A helical minibinder against a DUF4442 domain-containing protein

The binder covers the N-terminal end and first helix of a DUF4442 domain-containing protein from Alphaproteobacteria, plus a neighbouring patch from further along the chain. This surface has a greasy middle and a polar, partly charged rim.

Target sequence: MNPYDMIRAHMMRTIPFATHTGVEITRITDGEAEAILPATPETQNHIATPHAGAVFTLGETASGAAMAGAIAPILLECRPVAAEASIKYLRLAKGQLTATGKTSIPGAEALSALKAEGRIQFDVNVSITDETGELVNEMTVAWHVKSG

Starting binder: SKDEEIKEEAEELLEEMKEALEEGDKKKFRKLLKEFIEVAKKHKGVREEAKYFQEKVDADPEQVSEDAYEAARFLFRLFLRNAN

Predicted starting complex, target first:
Amino acid sequence: MNPYDMIRAHMMRTIPFATHTGVEITRITDGEAEAILPATPETQNHIATPHAGAVFTLGETASGAAMAGAIAPILLECRPVAAEASIKYLRLAKGQLTATGKTSIPGAEALSALKAEGRIQFDVNVSITDETGELVNEMTVAWHVKSG
Amino acid sequence: SKDEEIKEEAEELLEEMKEALEEGDKKKFRKLLKEFIEVAKKHKGVREEAKYFQEKVDADPEQVSEDAYEAARFLFRLFLRNAN
């Protein structure tokens, strides 16, 4: 058991919109996270591909988990807010989606800035692959974090 | 108050866990961790997180590490944030 797993479990209990959609965070580490969206009738459009909104929810969730991992030591004393997000829909997806979020800066850099300045903004880059391994979406989420 | 008593007990157990870890006293650490989880379960705001932590400790009862201590510390900080 480690603090990242406690953060993952806590987030899963506090993000009901994402969990209602079917999103599951599967891993959190320093500045990186993985989440999945299983293929279900409720998340697919009329041509049996994932609904664009469900894909966005998956990517945003993975980005928030990666951000949380990067600032894990002080996460509960911070106020993180998604400031901007963009997504590219590159290809039709097949089956379960896997999102991998990675912060654009090391967690140690984010922690240092929070200690020194009380705030930081940084990007999380998200790659989304389908069950065949194809890259189907790319996403960037800017996270604004204030301490205190 | 009951929340203040829970807080004081949990904090004391967490401090003792850190000392046991630094001394390499694995048996003492495991005992203190179990006691900490039982105290945390008393608070409704973190009861589900404490149950989850218990499940993970029960699945690997010999685990004694800085990571396990930091996981317990996260639960205590969550208690502090959710104290009513």

Every structure and binding effect here is a computational prediction, with no experimental measurement involved. Binder helix 3 lies along target M1 through R13, while helix 4 reaches the target's N-terminus, first helix and L76. Each variant is built on the best design so far, the incumbent. Changes always refer to binder residues.

The predicted binding call for K56N with F74L is a loss. On helix 3, N56 keeps lysine's contact with target M1 and adds a hydrogen bond to its backbone. On helix 4, F74 lies against target M6, I7, H10 and L76, whereas leucine gives up H10 and picks up P3. Losing the broad ring may be the cost, though the changes are not separated.

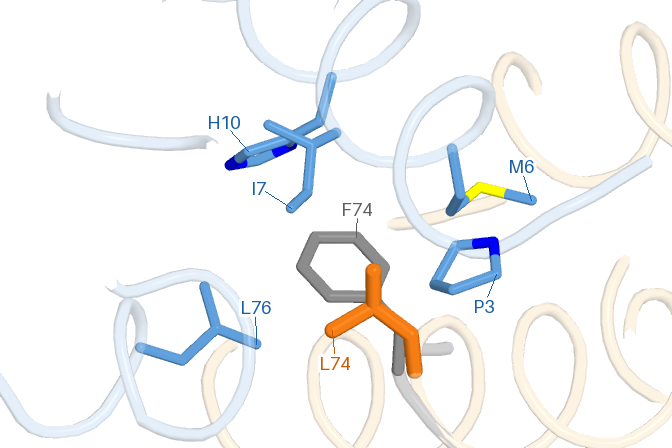
F74L by target P3, M6, I7, H10 and L76, with the old side chain gray, the new orange and the target blue. The close-ups each come from a single predicted structure, whose polar contacts are dashed; a bond that most other predictions lack is treated as absent in the text.

F53M with F74W leaves the modelled hold tighter. M53 on helix 3 meets target M1 and M6 as phenylalanine did, and W74 also keeps its predecessor's partners. A larger ring and a flexible methionine plausibly fit the same greasy surface more snugly. Both changes carry forward.

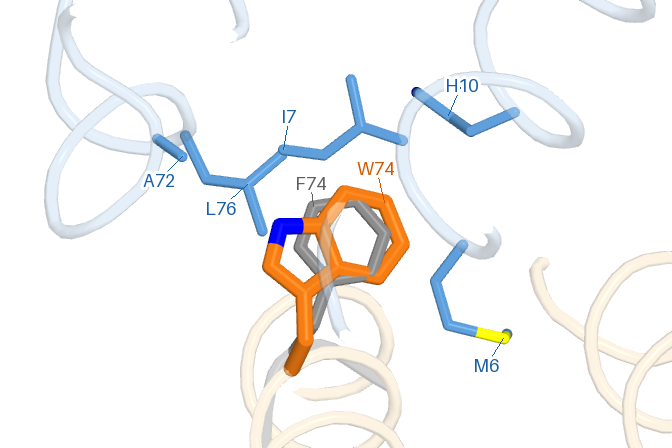
F74W with target M6, I7, H10, A72 and L76.

E49K and D67N alter the binder next, and its predicted grip is greatly loosened. No reliable pose emerges. In the incumbent, E49 on helix 3 hydrogen-bonds to target H10, and D67 on helix 4 touches target N2. Lysine cannot accept a hydrogen bond and brings positive charge near target R13, making it the likelier culprit.

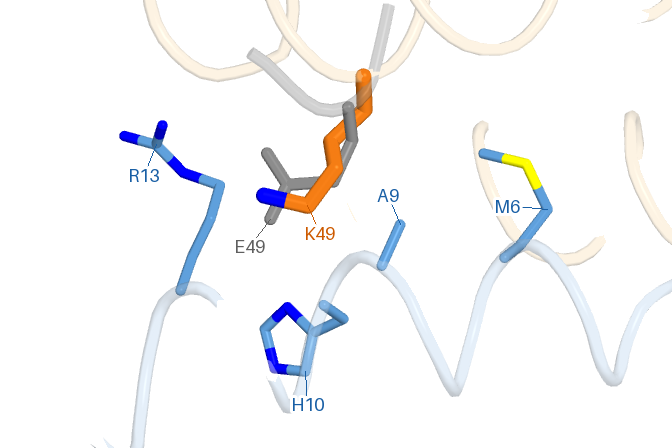
E49K with target M6, A9, H10 and R13.

From what the model says, combining E48P, A71D and R81Q likely diminishes binding severely. The placement becomes uncertain. The original residues touch target R13, M1 and N2, and L76, respectively. Proline may disturb helix 3, and aspartate puts charge where a small methyl group sits close to the target.

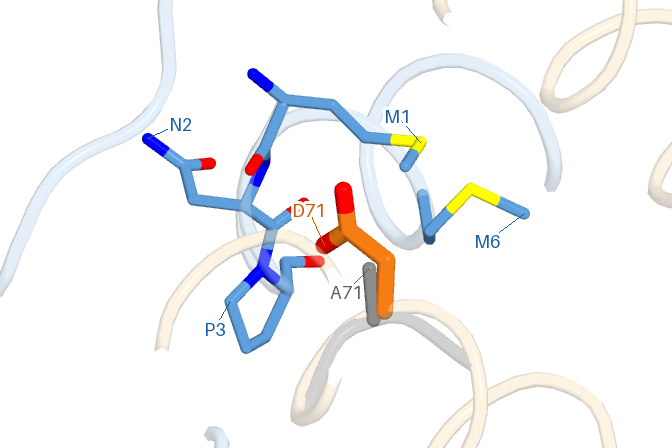
A71D, laid onto the earlier design's pose, with target M1, N2, P3 and M6.

With Q63D and W74F, predicted binding comes out about equal to the incumbent's. In the binder's loop, Q63 rests against target M1, while D63 hydrogen-bonds to its backbone. F74 keeps tryptophan's partners, so either ring seems workable in this setting. The incumbent stays.

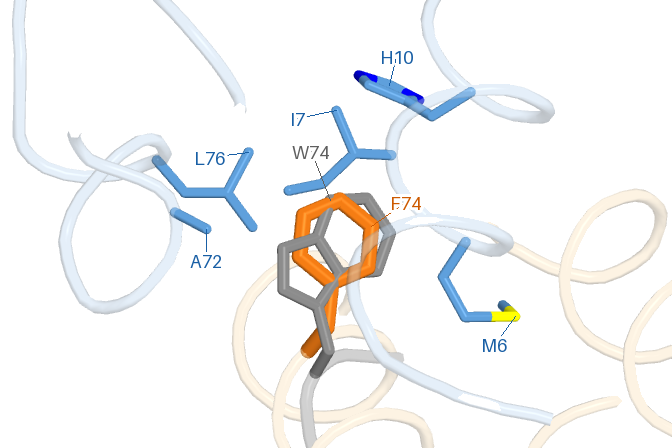
W74F with target M6, I7, H10, A72 and L76.

With E48Y, Y52N and V57Y, all on helix 3, the binder is expected to hold the target about as firmly. Y52 covers target D5, M6 and A9 and hydrogen-bonds to R8, but asparagine retains only A9. Meanwhile Y48 adds target A9 to its R13 contact, and position 57 still just grazes target M1. Gains and losses may cancel, and nothing carries forward.

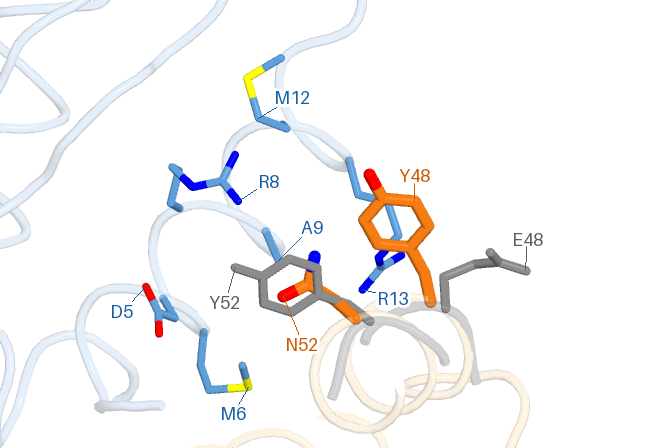
Y52N and E48Y with target D5, M6, R8, A9, M12 and R13.

The computed call for K2L with K56E is a gain. Position 2, on helix 1, has no lasting target contact either way. E56 still leans on target M1 but brings a like charge near target D5, normally a drawback. Binder A71 also gains target M6. The contacts do not really explain the improvement, but this is the new incumbent.

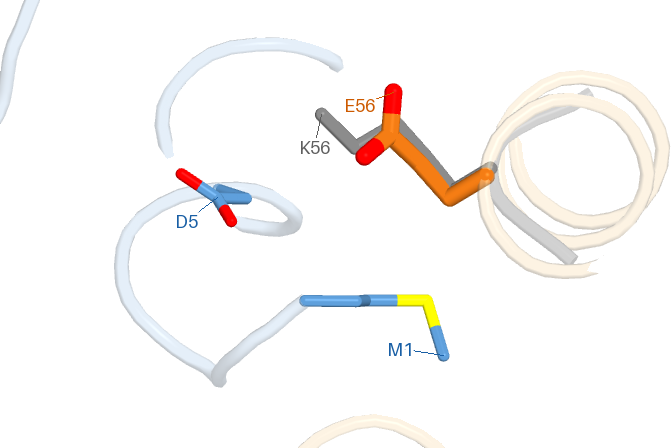
K56E with target M1 and D5.

E49H, M53V and W74L together leave the predicted hold far looser. The model cannot settle on a pose. These changes remove the carboxylate that engages target H10 and R13, shorten the side chain against target M1 and M6, and shrink the central ring to a leucine. Any of them could contribute.

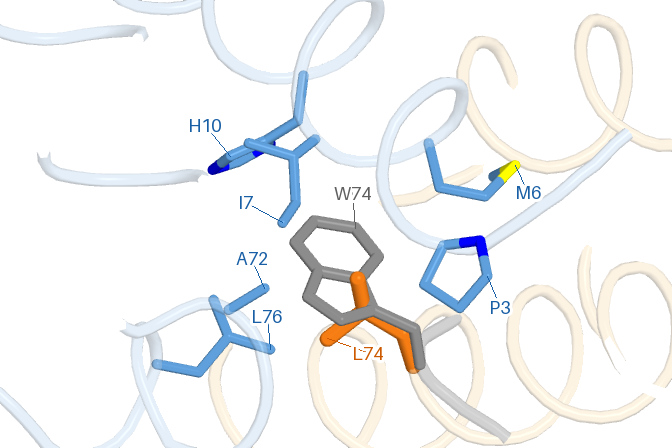
W74L, laid onto the earlier design's pose, with target P3, M6, I7, H10, A72 and L76.

The binder is altered by E62D, R77K and R81K, and its modelled grip is tightened. Loop position 62 stays clear of the target. On helix 4, R77 has a salt bridge to target E77 and a hydrogen bond to the target P73 backbone, while K77 merely brushes P73 and L76. K81 keeps its contact with target L76 and adds a hydrogen bond to that backbone, and binder E56 no longer crowds target D5. Those gains may outweigh an exposed salt bridge. All three changes are kept.

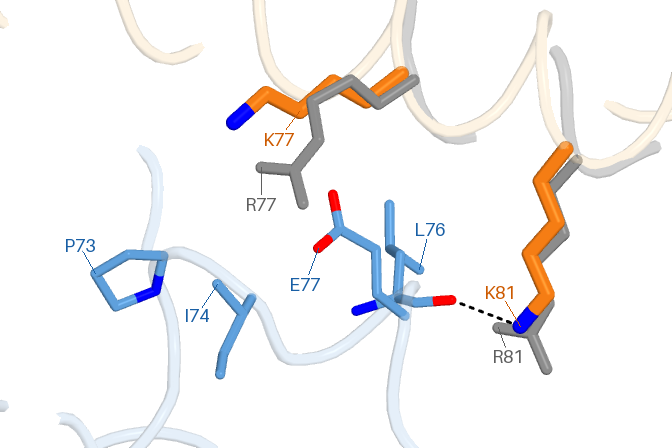
R77K and R81K with target P73, I74, L76 and E77.

According to the model, H43F with W74F likely weakens binding a great deal. Loop position 43 makes no steady target contact before or after, and F74 keeps the same partners, although binder K81 stops lying against target L76. The contacts hardly account for so large a drop. Since W74F appeared earlier without a net penalty, H43F or the changed background may matter.

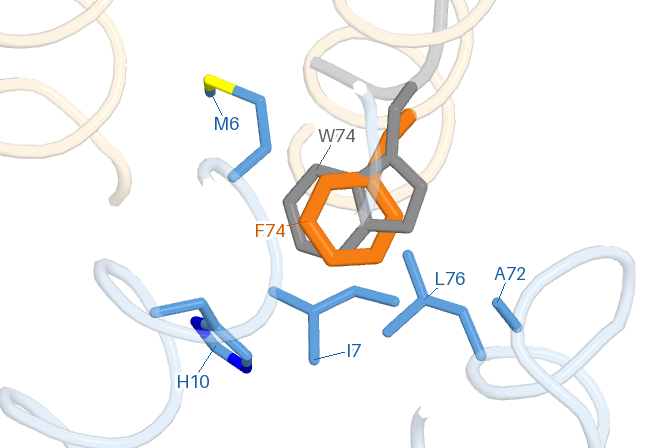
W74F beside target M6, I7, H10, A72 and L76.

With M53W and W74V, computed binding comes out far weaker than the incumbent's. W53 still meets target M1 and M6, but V74 reaches only P3 and M6, abandoning I7, H10 and L76. Binder Y52 also slips off target D5 and M6. Valine looks too short to span the patch, and extra bulk at 53 does not make up for it.

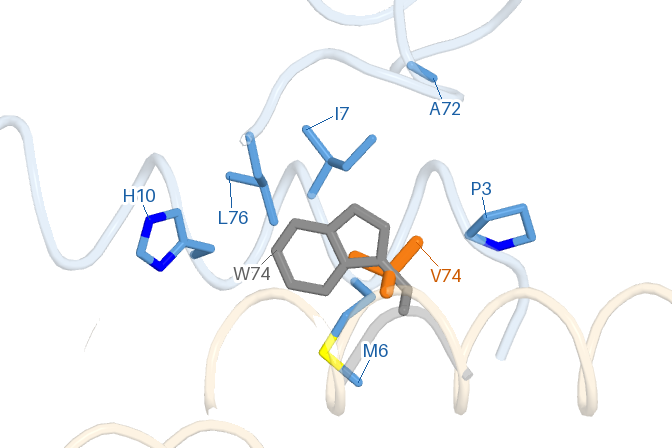
W74V with target P3, M6, I7, H10, A72 and L76.

With E48M and L78Q, the binder is predicted to hold the target much less firmly. M48 scarcely reaches target R13, which glutamate lay against. On helix 4, L78 touches target H10 and L76, while glutamine keeps only L76, and binder K81 loses its backbone hydrogen bond. A polar amide probably suits this greasy spot poorly.

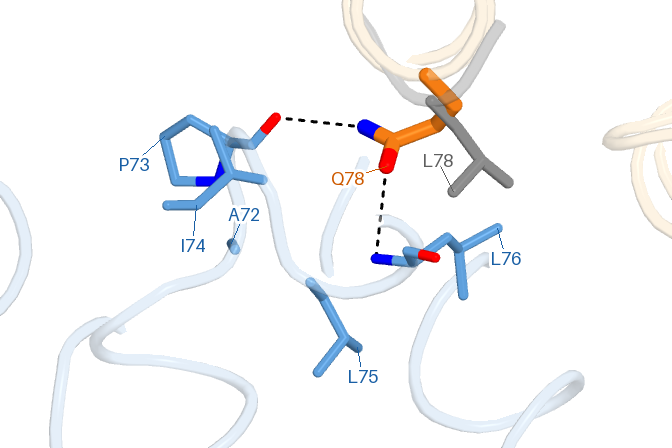
L78Q, with the old binder laid onto the new pose, beside target A72, P73, I74, L75 and L76.

The predicted call for E48M with A71D is a heavy loss. No dependable pose is found. Binder A71 nestles against target M1, N2 and M6, where a carboxylate would probably be cramped and short of water. Both variants with A71D lose their pose, though both also replace E48, the binder's contact with target R13.

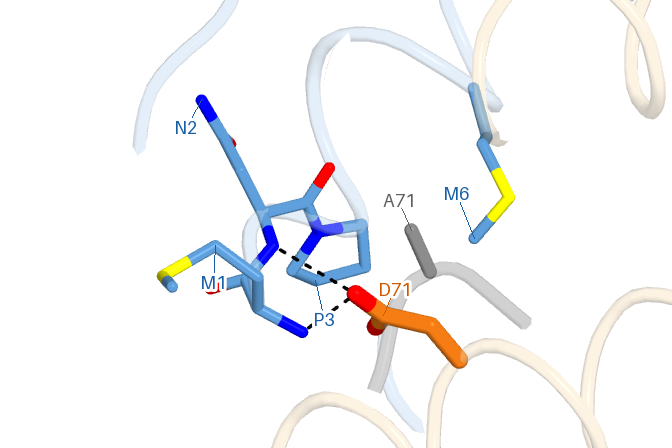
A71D with target M1, N2, P3 and M6.

W74N with K77Y leaves the expected hold much looser. The binder has no convincing placement. K77 only skims target P73 and L76, so the more obvious damage is a small polar residue replacing the ring that covers target M6, I7, H10 and L76.

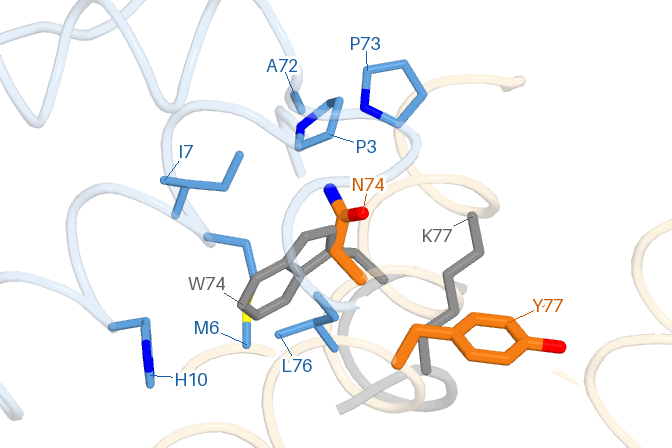
W74N and K77Y with target P3, M6, I7, H10, A72, P73 and L76.

E49Q, E70D and W74Y alter the binder, and its computed grip is sharply loosened. Q49 trades the hydrogen bond to target H10 for bonds to R13 and the M6 backbone. D70 still touches target P3, and Y74 keeps tryptophan's partners while hydrogen-bonding to H10. Binder K81 loses its backbone bond. The new hydrogen bonds do not explain the result, but the missing charge at 49 or a partly buried hydroxyl at 74 might.

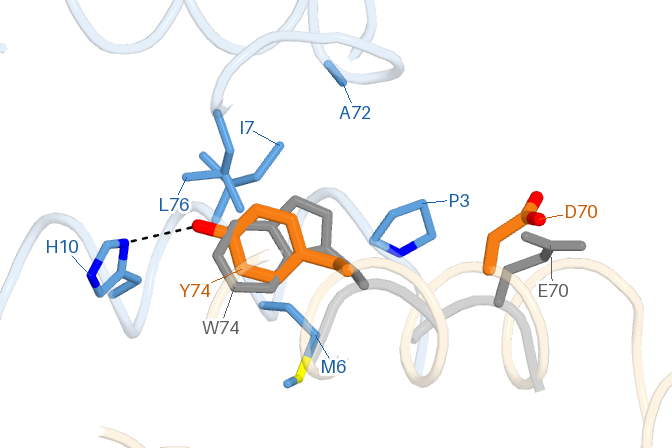
W74Y and E70D with target P3, M6, I7, H10, A72 and L76.

From what the model says, E49K with E70L likely diminishes binding greatly. The pose is unresolved. E70 sits against target P3, and E49 hydrogen-bonds to target H10. This repeats the earlier E49K outcome with a different companion, strengthening the suspicion that positive charge is unwelcome near target H10 and R13.

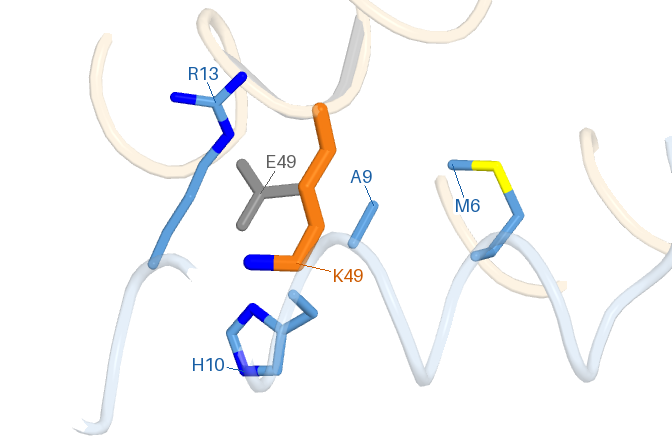
E49K, laid onto the earlier design's pose, with target M6, A9, H10 and R13.

With E49F and M53I, predicted binding comes out far weaker. Again no pose can be trusted. Phenylalanine cannot replace the hydrogen bond to target H10, and branched isoleucine may fit target M1 and M6 less well than methionine.

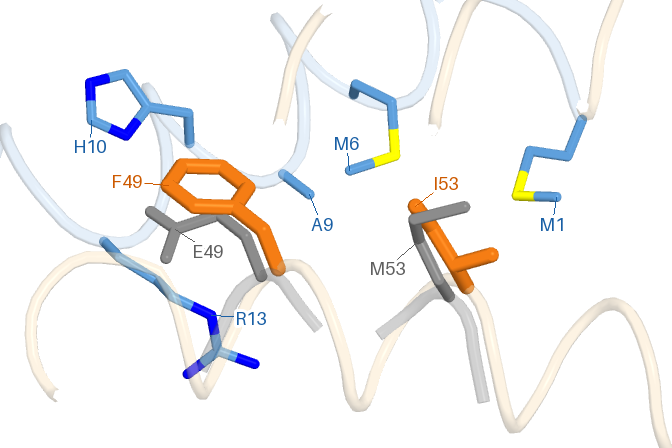
E49F and M53I, laid onto the earlier design's pose, with target M1, M6, A9, H10 and R13.

The best design overall carries K2L, F53M, K56E, E62D, F74W, R77K and R81K. Its predicted binding is far better than the starting binder's, and its interface is modelled with confidence.

Final binder: SLDEEIKEEAEELLEEMKEALEEGDKKKFRKLLKEFIEVAKKHKGVREEAKYMQEEVDADPDQVSEDAYEAARWLFKLFLKNAN

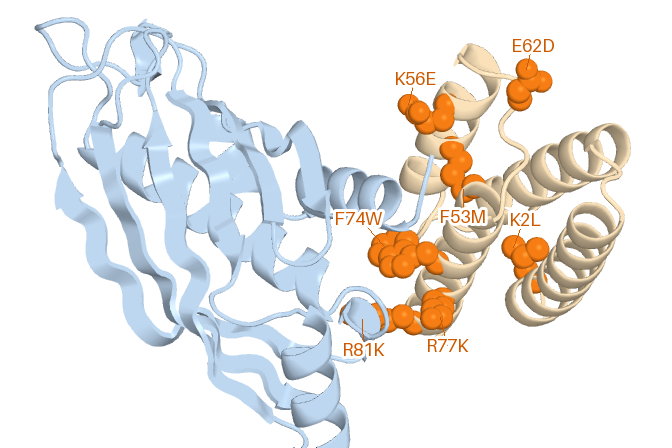
The final complex, with the target pale blue, the binder pale orange and side chains that differ from the start as orange spheres.

The predictions favor a nonpolar core over target M1, M6, I7, H10 and L76, with the caveat that no change is ever tested alone. Binder position 74 wants a large aromatic, with tryptophan the best supported and phenylalanine sometimes adequate. Around it, they favor methionine at 53, a small alanine at 71 and leucine at 78. At the rim, they favor glutamate at 49, facing target H10 and R13, since every variant replacing it fares far worse. Lysine at 81 can reach the target L76 backbone, while Y52 and the salt bridge from 77 appear negotiable. Avoid small or polar side chains at 74, charge at 71, a polar residue at 78 and positive charge at 49, and do not assume that extra hydrogen bonds mean tighter predicted binding.